# Side-chain requirements of a nanobody against a proteic killer suppression protein

The chosen site on the proteic killer suppression protein of *Bradyrhizobium* places charged and apolar chemistry side by side. A helical stretch presents lysine and arginine next to isoleucine and methionine, then gives way to a surface with small alanines and acidic residues. A binder must cover the apolar groups without burying a charge that has no partner.

Target sequence: MIRNFKGKFAEPILQGRRVPKGFPANLAKVARRKLIMVDAATFLEALNSPPGNRLEALRGDLAGKHSIRINDQWRVVFRWTDAGPEDVEMIDYH

Starting nanobody (VHH): QVKLQESGGGLVQPGESLTLSCAVSVRISDLLWIGWYRQAPGKQREMVASIYSRGSIDYLDSVKGRFTVSRDNTKNTVKLQMNSLKPEDTAIYYCNAFLLRGREFYEYWGQGTQVTVSS

Predicted starting complex, target first:
């Protein structure tokens, strides 16, 4: 279960609320499904499936975090903890 | 494993209605989502309607107001009521379910049922 959110996109999209300005409305349904997976996962490795998630450990300024893809441009980024995913946000990762 | 069994496809004329049904071998409340996809020849498979575990529903924009998805948790079935059918709705319709089991997410598909709307 997601512990907390970062930024303005992830929480309203997970809840099925109106898509905030700045996030592509045509990606909202895909993004919601990706957030449901992150919220439901009991192990980080579960997010390797389906393979289109392309679960990735991030580097540099985002070291200690992971991502799964919404599409080629947008990702769900989070910190995995034993208590659940933290700082869950959606980033334009171009 | 999870079995999905579709029924209700057929040949109809424009403006007519069909009801598709999907029988599910596990409790629908255990799924993260369940719903319907369709695929026309030469096109990518697309989501038509989905019911999420907490009851919210998504529809493809082009079917909103014409199609209604519903579930019957007692009978373990999901239905797609398709009204005002158009030739562009011609496709194979697939029941689709998604759940977490153990350490992995699993996606299940039915065999598909053909819906043909004559021109």
């Amino acid at each position: 279960m997601i512990r907390n959110f970062k930024g303005k996109f992830a929480e309203p999209i997970l809840q099925g609320r109106r898509v905030p300005k700045g996030f592509p409305a045509n990606l909202a349904k895909v993004a919601r499904r990706k957030l449901i997976m992150v919220d439901a996962a009991t192990f980080l490795e579960a997010l390797n499936s389906p393979p289109g998630n392309r679960l990735e450990a991030l580097r540099g300024d985002l070291a200690g975090k992971h991502s799964i893809r919404i599409n080629d441009q947008w990702r769900v980024v989070f910190r995995w903890t034993d208590a659940g995913p933290e700082d869950v946000e959606m980033i334009d990762y171009h | 494993q999870v079995k999905l069994q579709e029924s209700g496809g057929g040949l109809v004329q424009p403006g007519e209605s069909l009801t598709l049904s999907c029988a599910v071998s596990v409790r629908i409340s255990d799924l993260l989502w369940i719903g319907w996809y369709r695929q026309a020849p030469g096109k990518q498979r697309e989501m038509v309607a989905s019911i999420y575990s907490r009851g919210s529903i998504d529809y493809l924009d082009s079917v909103k107001g014409r199609f209604t998805v519903s579930r019957d948790n007692t009978k373990n079935t999901v239905k797609l009521q398709m009204n005002s059918l158009k030739p562009e709705d011609t496709a194979i319709y697939y029941c689709n379910a998604f759940l977490l089991r153990g350490r992995e997410f699993y996606e299940y598909w039915g065999q598909g049922t053909q819906v043909t709307v004559s021109s």

All structures and binding effects described here are computed, and none has been measured. Residues are numbered sequentially along each chain, without an antibody numbering scheme.

In the starting model, the binder's CDR1 rests on target Arg33, Ile36, Met37 and Ala40. CDR2 and nearby framework residues face target Lys29, Arg32 and Arg33, while CDR3 covers target residues from Met37 to Pro50. Each mutant is compared with the parent sequence, meaning the best design at that point.

## CDR3 over the target's apolar surface

The binder edit Phe98→Tyr is predicted to be damaging. Phenylalanine packs against target Met37 and Pro50, whereas tyrosine keeps only Met37. The added hydroxyl gains no hydrogen bond with the target and may displace the ring from the proline. New packing elsewhere does not compensate, and the parent sequence is kept.

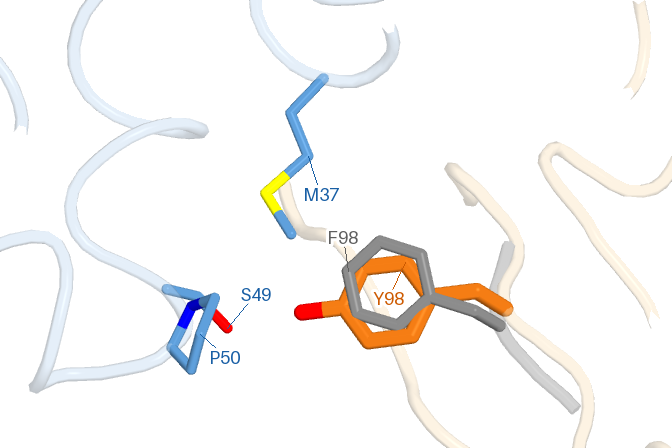
Phe98→Tyr near target Met37, Ser49 and Pro50, with the old side chain gray, the new one orange and target residues blue. Each close-up shows one of several predicted models, with close polar atoms joined by dashes; the text goes by what most predictions agree on, which may be fewer bonds.

Leu100→Asn is predicted to be severely harmful. The leucine only grazes target Ala40, Ala41, Thr42 and Ala46. Asparagine donates a hydrogen bond to the backbone of Ala40, but binder Phe105 loses its packing on that residue, and binder Tyr52 loses its hydrogen bond to target Arg33. Leucine's shape may support the surrounding interface more than its light contacts suggest.

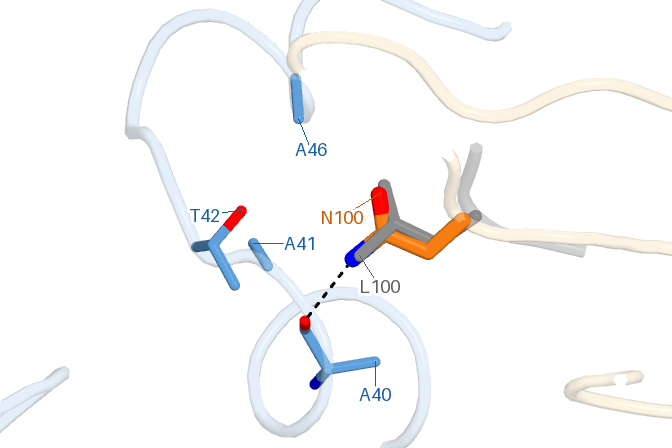
Leu100→Asn beside target Ala40, Ala41, Thr42 and Ala46.

## The face toward the target helix

In CDR2, Ser56→Gly is predicted to be advantageous. Serine hydrogen-bonds to target Arg32, which glycine scarcely reaches. In exchange, binder Tyr52 packs on Arg32, and binder Arg54 packs on target Leu14 and Ile36. Glycine's small size and backbone freedom plausibly let the loop settle closer to the helix. This mutant becomes the parent sequence.

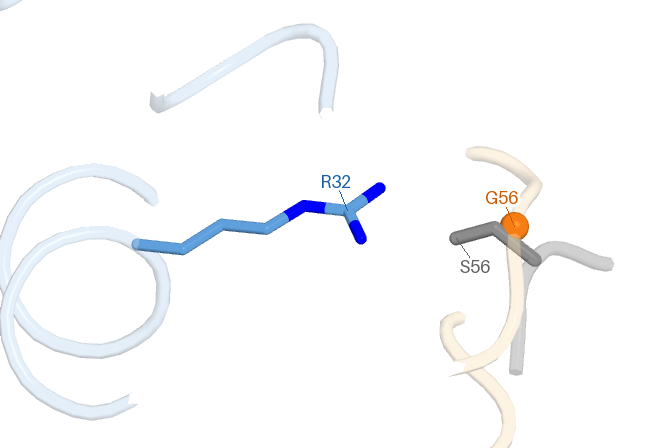
Ser56→Gly next to target Arg32.

A harmful effect is predicted for Trp33→Phe in CDR1. The smaller ring retains tryptophan's packing on target Arg33 and Ile36 and even adds Met37. However, hydrogen bonds disappear between binder Tyr52 and target Arg33, and between the backbone of binder Tyr59 and target Lys29. The larger indole may hold the chains in a position that suits these neighbours.

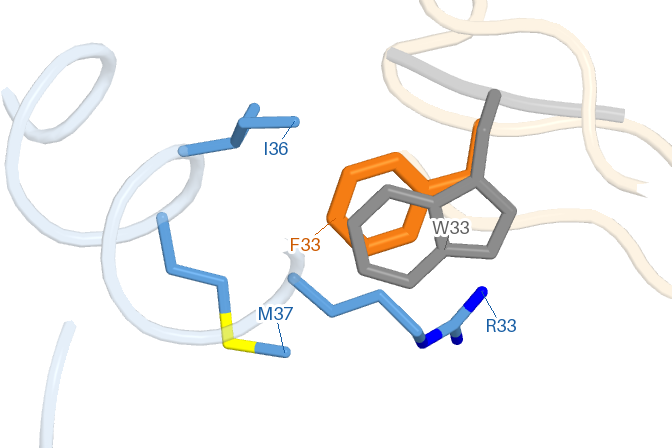
Trp33→Phe against target Arg33, Ile36 and Met37.

Tyr59→Phe is predicted to be tolerated, with no appreciable change. This binder residue hydrogen-bonds to target Lys29 through its backbone, and the bond survives removal of the hydroxyl. The edit brings no gain and is not carried forward.

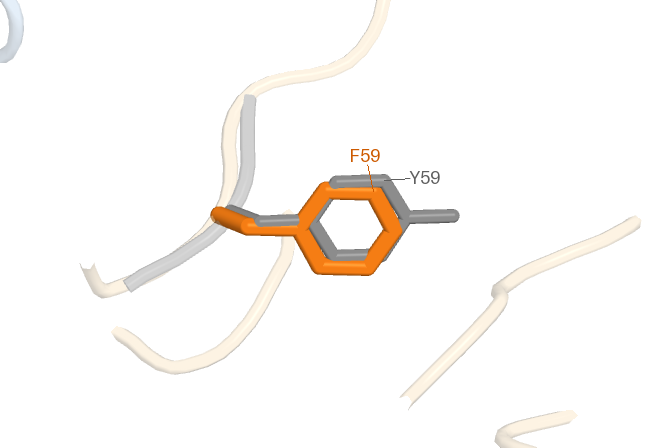
Tyr59→Phe, with no target residue near enough to be drawn.

The double edit Arg54→Trp + Arg103→Met is predicted to be damaging. Binder Arg54 packs on target Leu14 and Ile36 and forms a salt bridge with Asp39, while tryptophan retains only Ile36. Methionine preserves the packing of binder Arg103 on target Phe43 but cannot reproduce its salt bridge with Glu45. Binder Tyr52 also lets go of target Arg33. Lost charge pairing is a likely cause, although the cost cannot be divided between the edits.

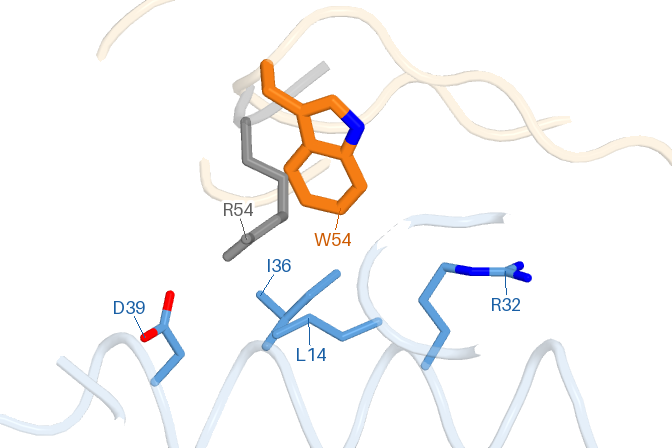
Arg54→Trp among target Leu14, Arg32, Ile36 and Asp39.

## CDR1 and the surrounding loops

For Leu32→Tyr + Leu100→Arg, the predicted effect is severely damaging. In the parent sequence, binder Leu32 packs on target Ala40 and Leu100 skims the adjoining surface. The mutant yields no reliable bound arrangement, so its contacts cannot be interpreted. Both replacements are larger and more polar, and either could be a poor fit.

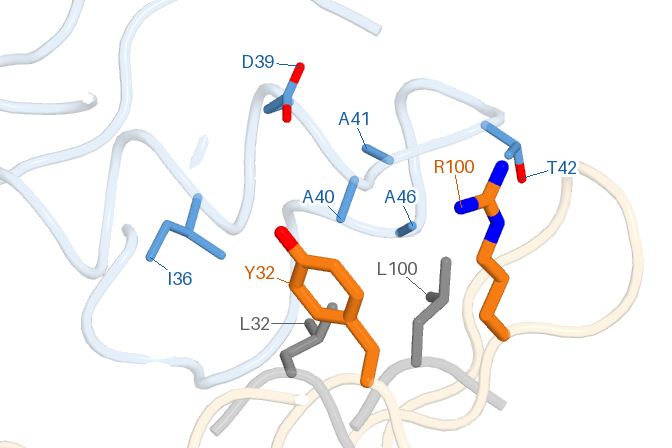
Leu32→Tyr + Leu100→Arg around target Ile36, Asp39, Ala40, Ala41, Thr42 and Ala46.

Trp33→Val + Phe105→Tyr is predicted to be very harmful. Valine makes no persistent contact where tryptophan covers target Arg33 and Ile36. Binder Phe105 packs on target Met37, Ala40, Ala41, Ala46, Leu47 and Ser49, with a backbone hydrogen bond to Ser49. Tyrosine hydrogen-bonds to the backbone of Met37 but packs only on Met37 and Ala46. Hydrogen bonds from binder Ser50 and Tyr52 to target Arg33 also vanish. Both edited positions lose packing, so neither can take the blame alone.

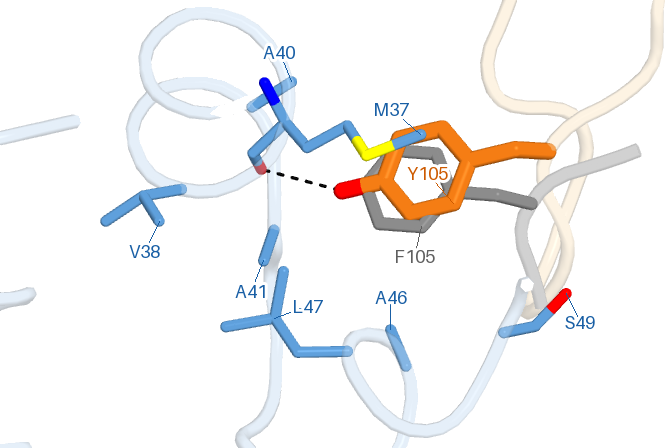
Phe105→Tyr among target Met37, Val38, Ala40, Ala41, Ala46, Leu47 and Ser49.

The single edit Leu32→Phe is predicted to be highly damaging. Leucine's contact with target Ala40 gives way to a model in which the binder cannot be placed with confidence. Together with the earlier mutant containing tyrosine here, this suggests too little room for an aromatic ring.

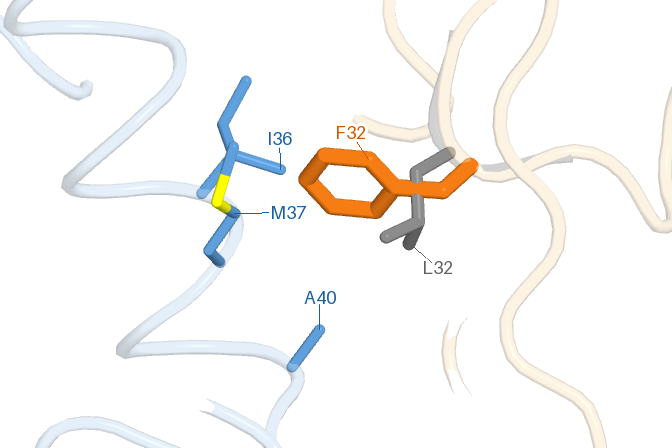
Leu32→Phe, overlaid on the earlier design's pose, near target Ile36, Met37 and Ala40.

Back in CDR2, Tyr59→Met is predicted to be harmless, though no improvement. The backbone hydrogen bond to target Lys29 fades to a glancing contact. Since phenylalanine and methionine both serve about as well as tyrosine, neither the ring nor this bond appears essential. The parent sequence keeps Tyr59.

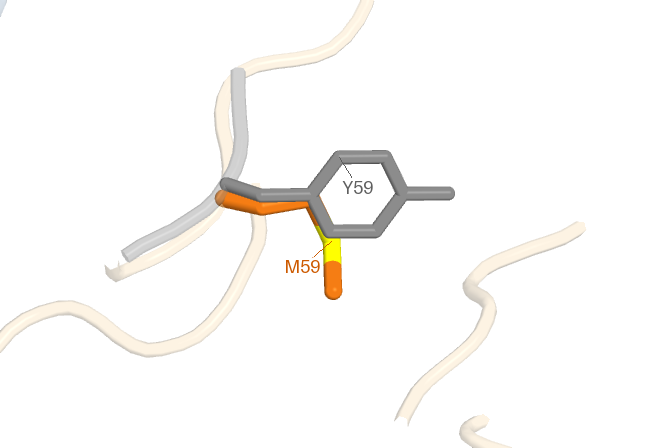
Tyr59→Met, shown without target residues because none lies close enough.

## CDR3 and the aromatic contacts

The charge reversal Glu104→Lys is predicted to be helpful. Glutamate hardly meets target Ser49, whereas lysine packs against it, and neighbouring binder Arg103 gains packing on target Glu45. Binder Tyr52 and Phe105 give up packing on target Arg33 and Ala40, respectively. A positive charge may suit the vicinity of Glu45 better, although the lysine forms no salt bridge itself. The parent sequence now carries Gly56 and Lys104.

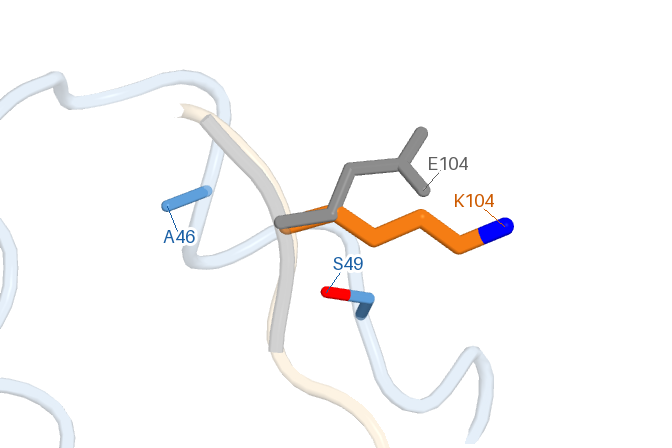
Glu104→Lys beside target Ala46 and Ser49.

Severe damage is predicted for Phe98→Gly. Removing the ring abolishes this position's packing on target Met37 and Pro50. Binder Trp33 gains Met37 but, along with binder Arg54, loses target Ile36. As tyrosine is also unfavorable, the site seems to need a large side chain with an apolar tip.

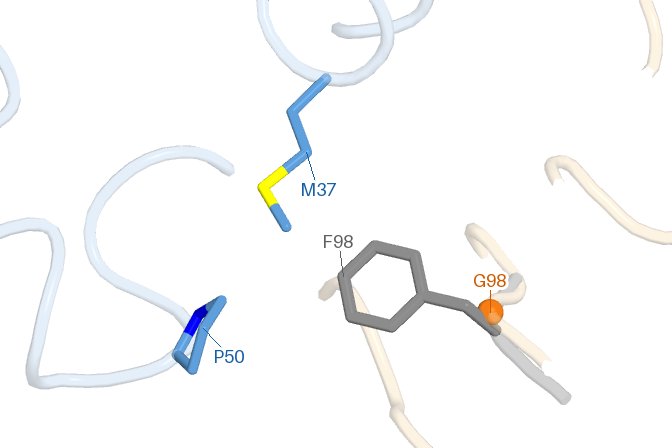
Phe98→Gly opposite target Met37 and Pro50.

In CDR2, Tyr52→Trp is predicted to be strongly harmful. Tyrosine packs on target Arg32 and Ile36 and hydrogen-bonds to Arg33, while the mutant has no dependable docking position. The wider indole may not fit among these helix side chains, but no new contacts are available to test that explanation.

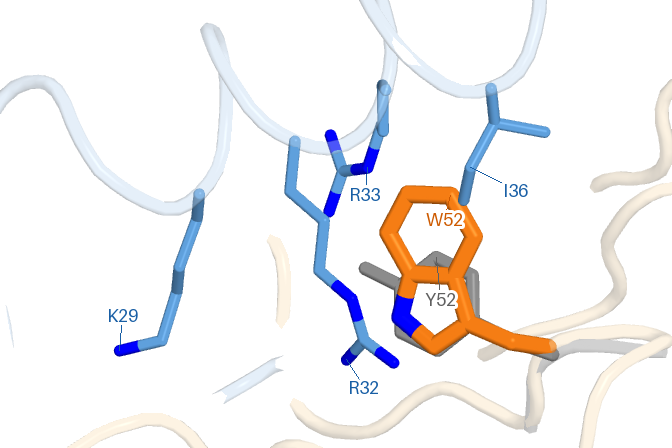
Tyr52→Trp, superimposed on the earlier design's pose, with target Lys29, Arg32, Arg33 and Ile36.

Lys104→Arg is predicted to be tolerated and leaves the design about level. Arginine packs on target Ser49 as lysine does, consistent with a preference for a long, positive side chain of either kind. Lysine stays in the parent sequence.

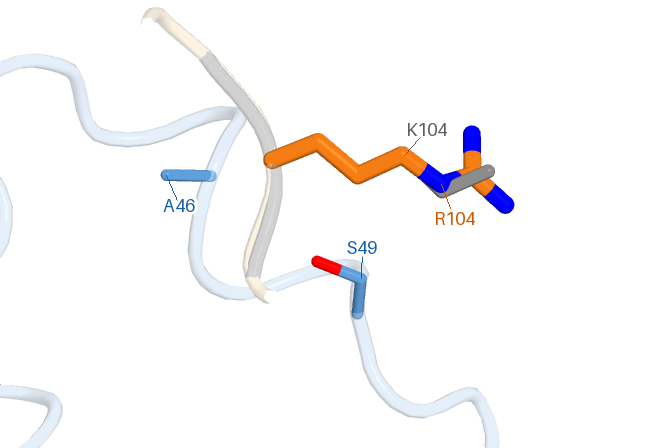
Lys104→Arg alongside target Ala46 and Ser49.

The edit Lys104→Leu is predicted to be harmful. Leucine loses target Ser49 and only brushes Ala46. Some packing is gained elsewhere, but binder Arg54 leaves target Leu14 and Ile36, and binder Tyr52 loses its hydrogen bond to target Arg33. Being shorter and neutral, leucine presumably lacks the reach or charge that lysine and arginine share.

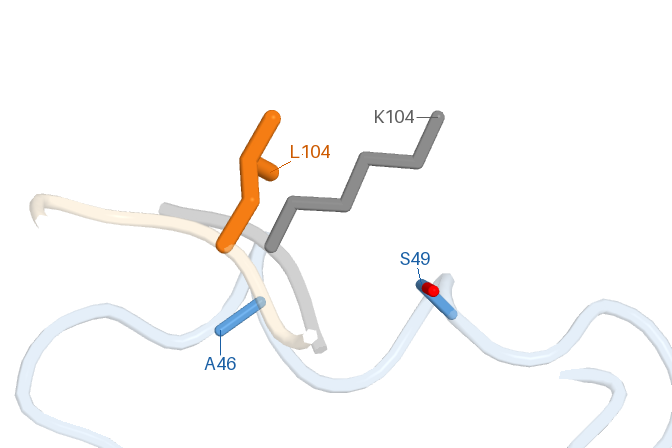
Lys104→Leu near target Ala46 and Ser49.

Leu100→Ile is predicted to be very damaging. Isoleucine packs on target Ala41, which leucine merely skims, and new polar contacts appear, including a salt bridge between binder Asp58 and target Lys29. Yet binder Trp33 loses its packing on target Arg33, and binder Tyr52 loses its hold on both target arginines. Moving the branch nearer the backbone may shift the binder. With asparagine also unfavorable, leucine's exact shape seems to matter beyond its hydrophobicity.

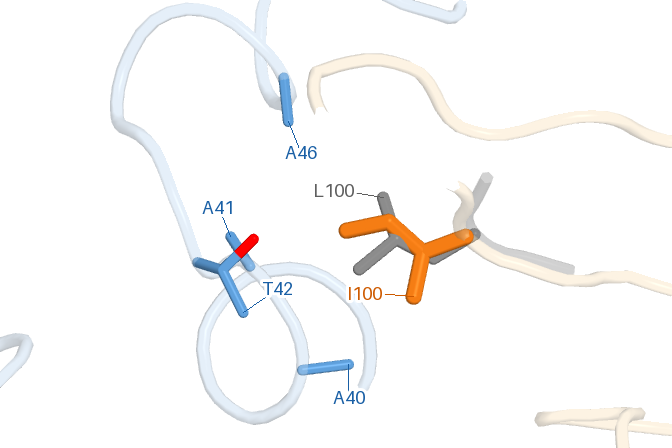
Leu100→Ile over target Ala40, Ala41, Thr42 and Ala46.

## Around the target's Arg33 and Met37

Ile34→Val + Ser50→Asn is predicted to be advantageous. Binder position 34 has no lasting target contact with either residue, and position 50 touches target Arg33 only faintly before and after. Binder Trp33 gains packing on target Met37, and binder Tyr52 on Arg33. Meanwhile, hydrogen bonds are lost from binder Tyr37 and Tyr52 to target Arg33, and from the Tyr59 backbone to target Lys29. The contacts do not clearly explain the gain, nor can it be assigned to one edit. Both enter the parent sequence.

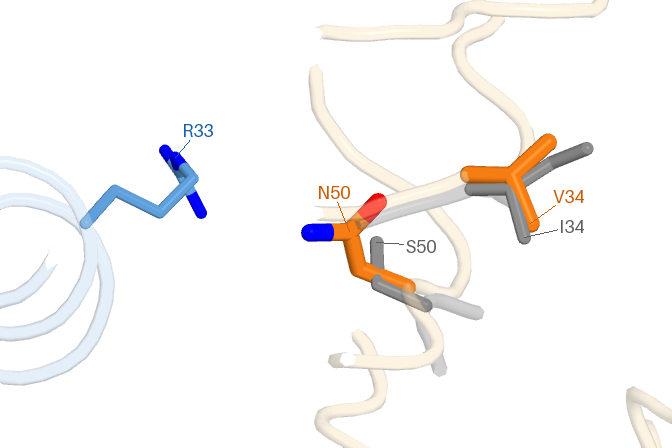
Ile34→Val + Ser50→Asn, with target Arg33.

The pair Trp33→Phe + Phe98→Asn is predicted to be damaging. Phenylalanine at position 33 keeps target Arg33 and Met37 but loses Ile36. Asparagine at 98 leaves target Pro50 and scarcely touches Met37. Binder Leu32 and Leu100 gain packing, while Phe105 loses some at target Ser49. The outcome agrees with the earlier single edits at both positions, without separating their contributions.

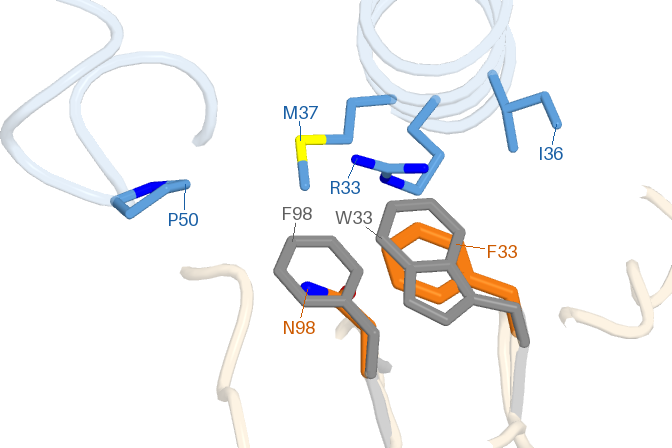
Trp33→Phe + Phe98→Asn facing target Arg33, Ile36, Met37 and Pro50.

## The interface as a whole

The best design carries Ile34→Val + Ser50→Asn + Ser56→Gly + Glu104→Lys. It is predicted to be far better than the starting nanobody, and its interface is modelled with confidence.

Final sequence: QVKLQESGGGLVQPGESLTLSCAVSVRISDLLWVGWYRQAPGKQREMVANIYSRGGIDYLDSVKGRFTVSRDNTKNTVKLQMNSLKPEDTAIYYCNAFLLRGRKFYEYWGQGTQVTVSS

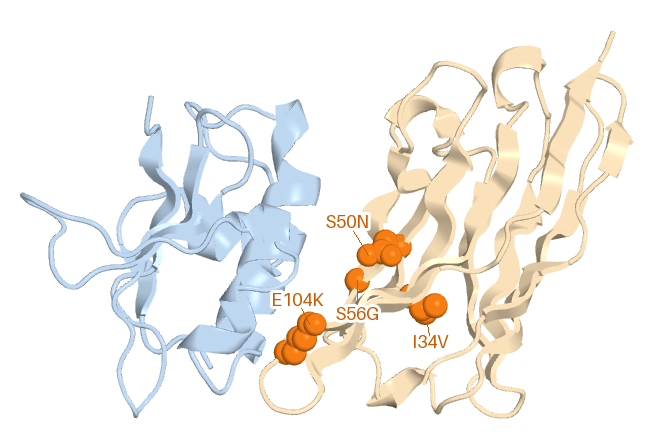
The whole final complex, with the target pale blue, the binder pale orange and side chains that differ from the start as orange spheres.

The predictions favor an aromatic centre made of binder Trp33 over target Arg33, Ile36 and Met37, binder Tyr52 along target Arg32, Arg33 and Ile36, and binder Phe98 against target Met37 and Pro50. Binder Phe105 extends it across target Ala41, Ala46, Leu47 and Ser49, although it is varied only within a double mutant. Leucine is preferred at binder positions 32 and 100, beside target Ala40.

Around this centre, the models favor complementary charges. Binder Arg54 and Arg103 pair with target Asp39 and Glu45, and binder Asp58 and Asp61, neither of which is varied, pair with target Arg32 and Lys29. Binder position 104 prefers lysine or arginine, position 56 prefers glycine to serine, and position 59 accepts phenylalanine or methionine. Val34 and Asn50 are supported only as a pair.

The predictions argue against aromatic rings at binder position 32, a smaller ring at 33, tryptophan at 52, a polar or absent side chain at 98, asparagine or isoleucine at 100, and removing the charges at 54 and 103 together. They also discourage judging an edit by a single hydrogen bond, since this target appears to reward the fit of the neighbouring side chains as a group.